Mutating a helical minibinder against a GIY-YIG nuclease family protein

The target was a GIY-YIG nuclease family protein from a Candidatus Saccharibacteria bacterium, possibly a single domain of it.

Target sequence: MALSTKTNLGNHQFTGPHRDASSLPALSGVYIITRLVNNQHEIIDVGESSNIAQRIPSHDRMNQWERVANDGFHVWTLLANATQRMLIEQAHRLAYNPVCGER

Starting sequence of the 90-residue minibinder: MSSELEKFYEELVKKLDEFIKDIYKAHKKAFKKILRAIEEDEGGELSDEEKEEMKEKVKKRFLKFLNDLLEIYNRIRKLLKELYEELMNQ

Structure prediction before any mutation:
């Protein structure tokens, strides 16, 4: 399944949703956190990590995600190298202005 | 295949990544300072509408910078890979 996004860097396809930590890639990339609003995914956070599978389960914003997404949150991933993930993450923050994380 | 050539290639990629990261961080820092200065409006000269318009212009310029930086990075990575493969007789 895919989450499609659009930023100034182009169109992006994220893989997911990842409901189990075991399905998260232990790889470098960008992650998107969504909640469902009227059966549509709304982006609530964006981040990047050298190892998504390690980052997500111990994430310092997990409680924030749980408060914002009453019916649970969904995780989506896009693999990218260190330079790419930095730029892609920032472009998504500016495009979607997610309610969680740094402004 | 030469292990020295491979090490040189890997060093060039590492240097490129460091260079791009430094440029990005410097521009992001400046971008955040500019947004903060607009919001704080020390002279009290800007309406809420004017503040939002200025912030949108700054955000659009920073988004263009991100696009340009990624494009340049990808072009250089492609060139480095093509040169490496050519030297390895590919």
């Amino acid at each position: 399944m895919a989450l499609s996004t659009k930023t100034n860097l182009g169109n992006h396809q994220f893989t997911g949703p990842h409901r189990d930590a075991s399905s998260l890639p232990a790889l470098s990339g960008v992650y998107i956190i969504t909640r469902l609003v009227n059966n549509q995914h709304e982006i609530i956070d964006v981040g990047e990590s050298s190892n998504i599978a390690q980052r997500i389960p111990s994430h310092d914003r997990m409680n924030q995600w749980e408060r914002v997404a009453n019916d649970g949150f969904h995780v989506w991933t896009l693999l990218a190298n260190a330079t790419q993930r930095m730029l892609i993450e920032q472009a998504h923050r500016l495009a979607y202005n997610p309610v969680c994380g740094e402004r | 295949m030469s292990s020295e050539l491979e090490k040189f290639y890997e060093e060039l990629v590492k240097k490129l990544d460091e260079f791009i990261k430094d440029i990005y961080k410097a521009h992001k820092k400046a971008f955040k300072k500019i947004l903060r200065a607009i919001e704080e409006d020390e002279g009290g000269e800007l309406s809420d509408e004017e503040k939002e318009e200025m912030k949108e212009k700054v955000k659009k310029r920073f988004l263009k910078f991100l696009n340009d930086l990624l494009e340049i990075y990808n072009r250089i990575r492609k060139l480095l890979k093509e040169l490496y493969e050519e030297l390895m007789n590919q």

The site lay along a target helix that includes Thr83, Met86, Leu87, Gln90, Ala91 and Leu94, with loop residues such as Asn8 and Asn81 nearby. The binder met it with two helices: the first presented residues including Asp17, Lys21 and Tyr24, and the second presented Phe62, Leu63, Leu66, Leu70 and Tyr73. None of these binders was made or tested, so all structures and binding effects are predictions. Each trial was compared with the parent sequence, meaning the best design up to that point.

Trial 1 made the mutation Asp17→Leu in the binder's first helix, and predicted affinity fell sharply. The aspartate had formed a hydrogen bond with target Thr83, which a leucine side chain cannot do. The variant could not be placed reliably on the target, so the loss of that bond is only a plausible cause.

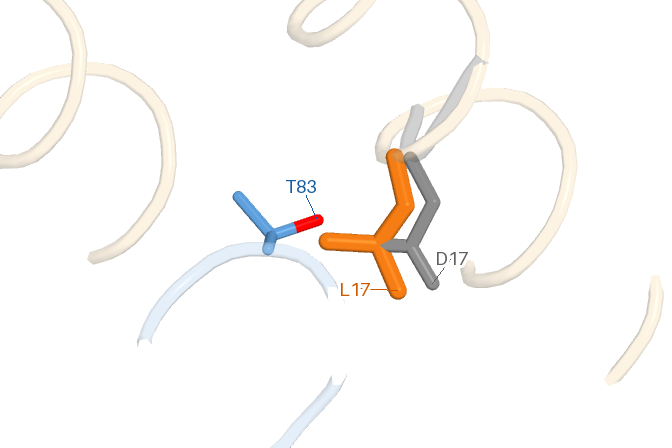
Asp17→Leu overlaid on the parent's pose beside target Thr83, with the old side chain gray, the new one orange and the target's residues blue. Throughout, dashed lines are the polar contacts of just the one model drawn; only those that persist from model to model count as bonds in the text.

Trial 2 combined Asp17→Asn with Lys21→Gly and was strongly disfavored by the calculation. In the parent sequence, Asp17 bonded to target Thr83 and Lys21 rested against target Met86. Asparagine removes a charge, while glycine removes a side chain and tends to destabilize helices. No dependable binding geometry emerged, and either mutation could have been responsible.

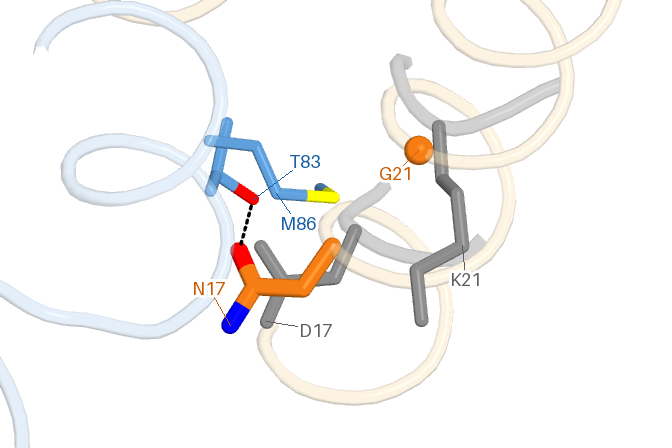
Asp17→Asn and Lys21→Gly with target Thr83 and Met86.

In trial 3, Lys32→Glu and Tyr73→Phe together were predicted to diminish binding greatly. Binder Lys32 had formed a salt bridge with target Glu102, so glutamate would bring like charges together. Binder Tyr73 had touched target Asn81 and Thr83 and hydrogen-bonded to the former, and phenylalanine lacks its hydroxyl. The new complex was too uncertain to reveal what became of either interaction.

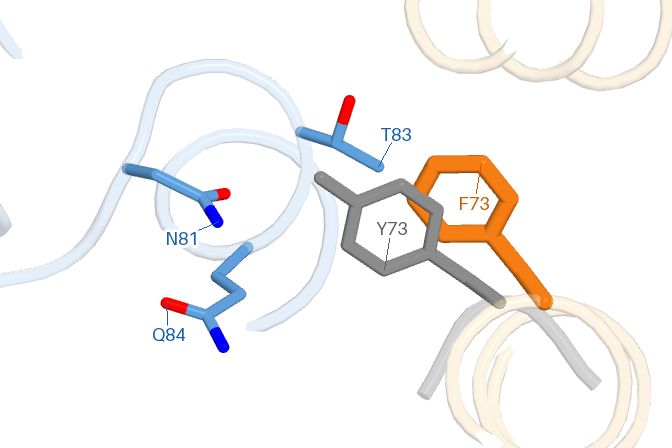
Tyr73→Phe overlaid on the parent's pose with target Asn81, Thr83 and Gln84.

Trial 4 introduced Leu63→Met in the second helix, and the modelled interface improved. Both residues lay against target Asn8 and Leu94, and both made a backbone hydrogen bond to Asn8. The flexible, unbranched methionine may have settled more easily there, but the unchanged contacts do not explain the gain. This variant became the parent sequence.

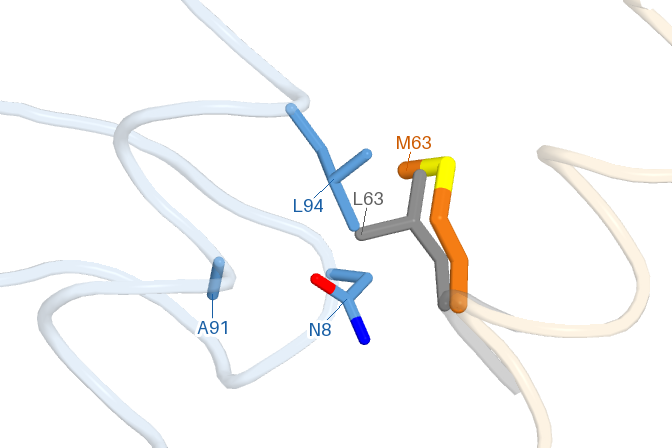
Leu63→Met with target Asn8, Ala91 and Leu94.

Trial 5 paired Tyr24→Gln with Tyr73→Asn, and predicted affinity fell steeply. Binder Tyr24 had covered target Met86, Leu87 and Gln90 and hydrogen-bonded to Gln90, while Tyr73 had bonded to target Asn81 and leaned on Thr83. The replacements are polar but smaller, and probably could not supply the surface or reach of the rings. The variant had no trustworthy placement, and the two effects could not be separated.

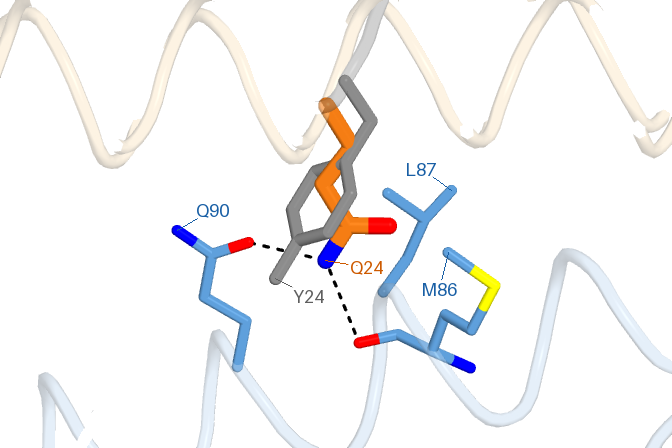
Tyr24→Gln with target Met86, Leu87 and Gln90.

Lys59→Tyr, in trial 6, was predicted to boost binding. The lysine, on the second helix, had made no lasting contact with the target, whereas tyrosine lay against target Leu94 and Arg103. An aromatic ring suits both a leucine side chain and the long, flat-ended side chain of arginine, and this apparently outweighed the loss of binder Phe31's contact with Leu94. Tyr59 was carried forward alongside Met63.

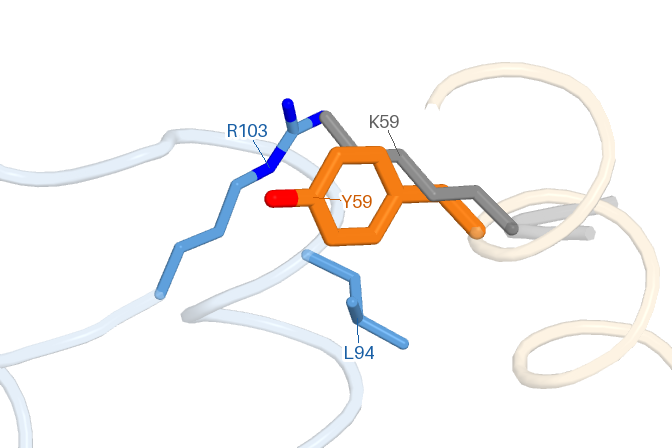
Lys59→Tyr with target Leu94 and Arg103.

Trial 7 tested Tyr24→Phe, which left predicted affinity essentially unchanged. The ring still covered target Met86, Leu87 and Gln90, although its hydrogen bond to Gln90 was gone. This suggests that the ring mattered more than the hydroxyl at this position. The parent sequence kept Tyr24.

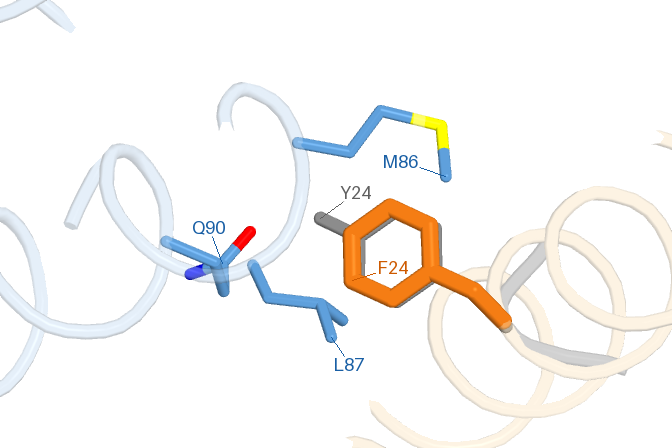
Tyr24→Phe with target Met86, Leu87 and Gln90.

Trial 8 joined the reversion Met63→Leu to Leu66→Val, and the pair was favored by the calculation. Leu63 lacked the backbone bond to target Asn8 but touched Thr7, Ala91 and Ala95 as well as Asn8 and Leu94. Val66 kept the contacts with target Gln90 and Ala91 and added Leu87. Elsewhere, binder Asn67 gained hydrogen bonds to target Thr7, including its backbone, and binder Leu69 reached Leu87. Binder Lys32 lost its salt bridge to target Glu102, and binder Leu70 lost contact with target Leu9.

The smaller valine may have let the helix sit differently, which would explain why Leu63 reached further than it had in the starting design. Neither mutation was tested alone in this background, however, and both passed into the parent sequence.

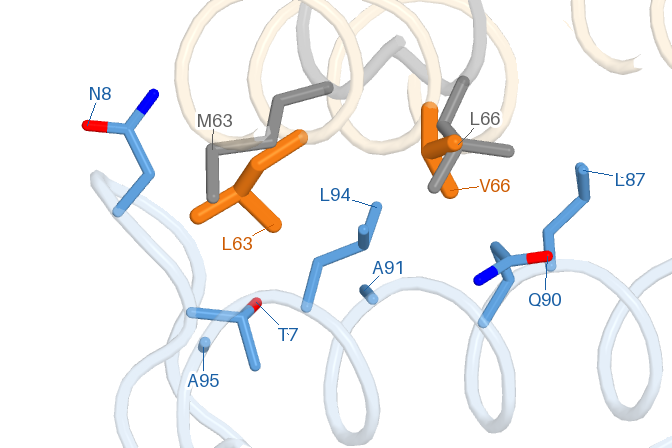
Met63→Leu and Leu66→Val with target Thr7, Asn8, Leu87, Gln90, Ala91, Leu94 and Ala95.

With Tyr59→Ala in trial 9, the modelled interface deteriorated. Alanine only grazed target Leu94 and Arg103, where the ring had lain. The parent's salt bridge from binder Glu56 to Arg103 also disappeared, as did some contacts with target Thr7, while binder Asn67 and Leu70 picked up target Leu9. Together with trial 6, this pointed to a useful role for the ring at position 59.

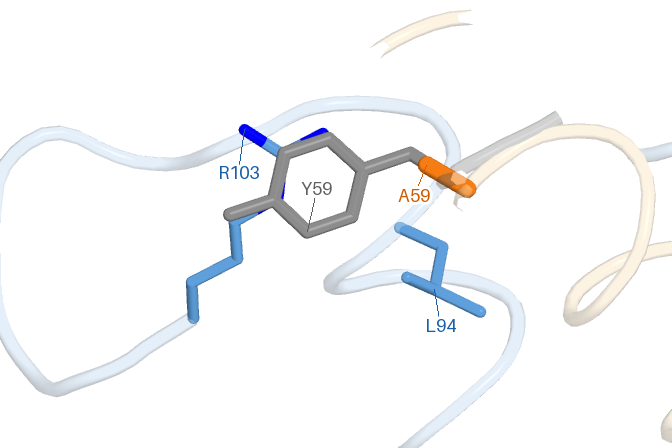
Tyr59→Ala with target Leu94 and Arg103.

Trial 10 made Tyr73→Phe alone, and predicted affinity fell by a wide margin. Phenylalanine stayed against target Thr83 but lost the hydrogen bond to Asn81 and the contact with Gln84. The bonds from binder Asp17 to Thr83 and from binder Asn67 to the target Thr7 backbone vanished too. Unlike the hydroxyl of Tyr24, this one seemed to help hold the whole binder in position.

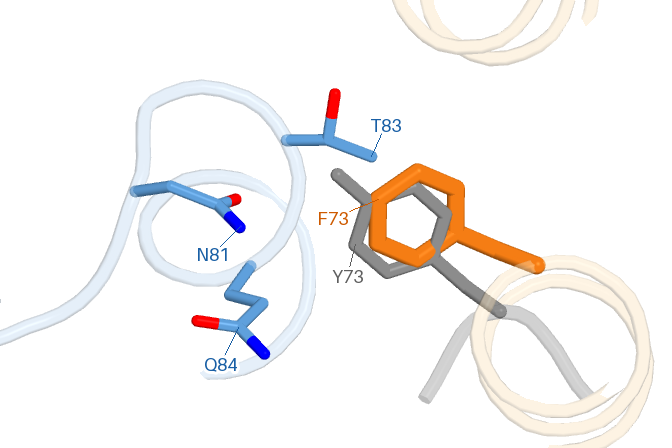
Tyr73→Phe with target Asn81, Thr83 and Gln84.

In trial 11, Leu70→His on the second helix was heavily disfavored by the calculation. Leucine had nestled against target Gln84, Leu87 and Ile88. Histidine kept Leu87, reached Leu9 and hydrogen-bonded to Gln84, but left Ile88, and binder Leu63 lost target Thr7 and Ala95. Neither the new bond nor the return of binder Lys32's salt bridge compensated, probably because a polar ring fitted this largely hydrophobic patch poorly.

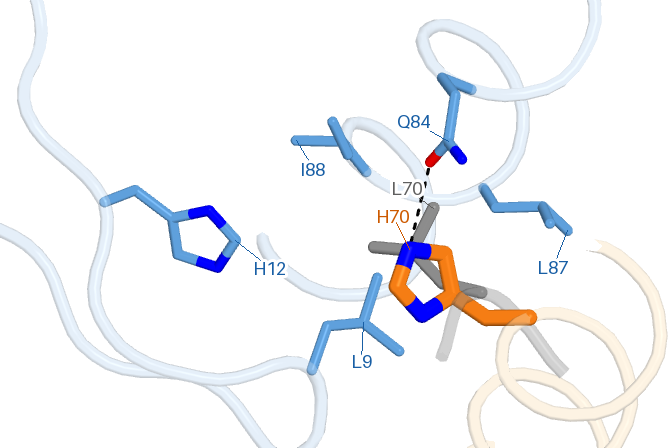
Leu70→His with target Leu9, His12, Gln84, Leu87 and Ile88.

Trial 12, Leu63→Phe, was predicted to diminish binding severely. Phenylalanine touched the same target residues as leucine, namely Thr7, Asn8, Ala91, Leu94 and Ala95, so its own contacts do not account for the drop. Binder Asn67 did lose its bond to the Thr7 backbone, a hint that the rigid, bulky ring may have displaced the neighboring turn of helix.

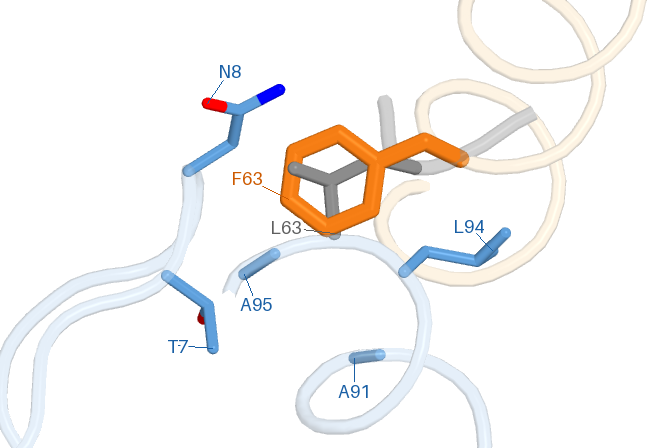
Leu63→Phe with target Thr7, Asn8, Ala91, Leu94 and Ala95.

Lys21→Tyr, in trial 13, made no appreciable difference to predicted binding. Tyrosine rested on target Met86 as lysine had, and binder Leu63 lost its contact with target Thr7. Unlike the same substitution at position 59, this one found no new partner, and it was not retained.

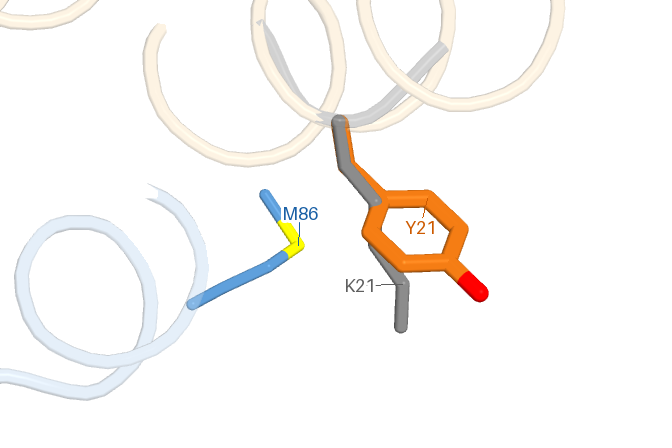
Lys21→Tyr with target Met86.

Trial 14 introduced Leu70→Phe, and the modelled interface deteriorated. The ring kept target Gln84, Leu87 and Ile88 and added Leu9, but binder Leu63 parted from target Thr7 and Ala95, and binder Val66 from target Ala91. Extra bulk here appeared to cost packing further along the helix. The penalty was smaller than with histidine, consistent with a preference for a nonpolar side chain.

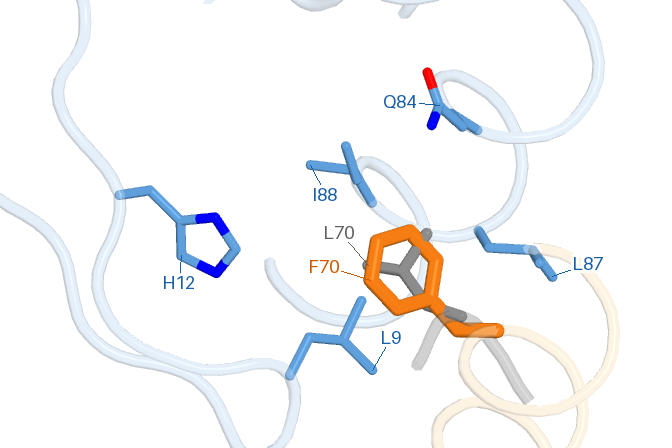
Leu70→Phe with target Leu9, His12, Gln84, Leu87 and Ile88.

In trial 15, Glu56→Pro caused predicted affinity to fall. The glutamate had formed a salt bridge with target Arg103, whereas proline made no persistent contact, and binder Leu63 also lost target Thr7. Proline both removes the charge and lacks the backbone NH used in helical hydrogen bonding, so either the missing bridge or a distorted second helix could have been the cause.

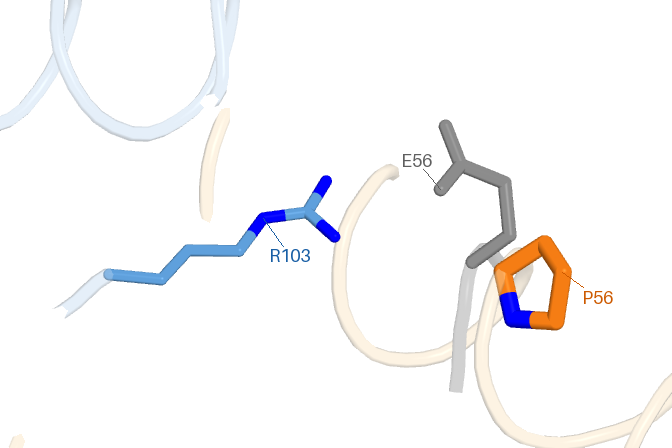
Glu56→Pro with target Arg103.

Trial 16 made Ile20→Met in the first helix, and predicted affinity held about level. Both side chains lay against target Thr83, so the longer methionine apparently offered nothing extra. The parent sequence kept Ile20.

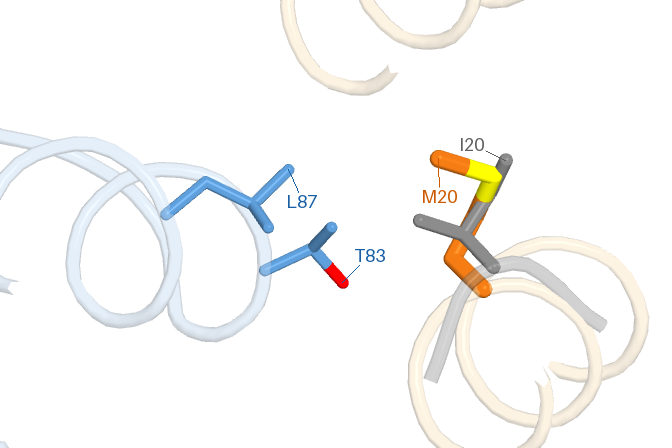
Ile20→Met with target Thr83 and Leu87.

The best design overall was the one from trial 8. It differed from the start by Lys59→Tyr and Leu66→Val, since position 63 had returned to leucine. The calculation favored it by a large margin over the starting design, and its interface was predicted with confidence.

Final sequence: MSSELEKFYEELVKKLDEFIKDIYKAHKKAFKKILRAIEEDEGGELSDEEKEEMKEKVYKRFLKFVNDLLEIYNRIRKLLKELYEELMNQ

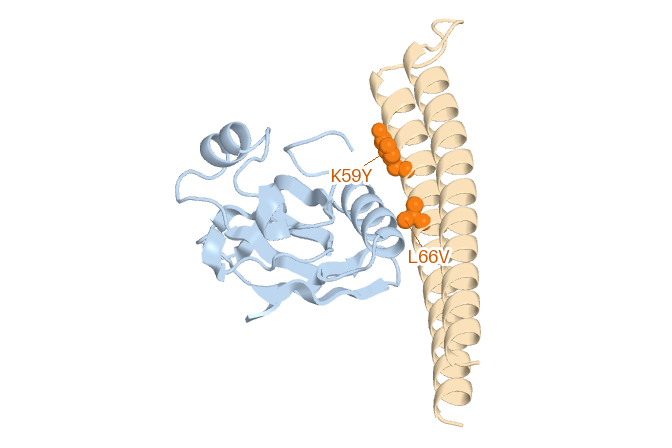
The whole final complex, with the target pale blue, the binder pale orange and the side chains changed by Lys59→Tyr and Leu66→Val as orange spheres.

Against this target, the predictions favored aliphatic side chains of modest size along the binder's second helix. Leu63, Val66 and Leu70 together covered target Leu87, Ile88, Ala91, Leu94 and Ala95. Aromatic rings suited the flanks, with binder Tyr59 against target Leu94 and Arg103, and tyrosine or phenylalanine at position 24 over target Met86, Leu87 and Gln90. Methionine at position 20 and tyrosine at position 21 were tolerated without benefit.

The favored polar contacts ran from binder Tyr73 to target Asn81, from binder Asp17 to target Thr83, and from binder Glu56 to target Arg103. Binder Asn67 also bonded to target Thr7, though it was never mutated. The changes to avoid, according to the predictions, were removing the hydroxyl at 73, placing leucine at 17, shrinking 59 to alanine, putting proline at 56, and introducing rings at 63 or 70.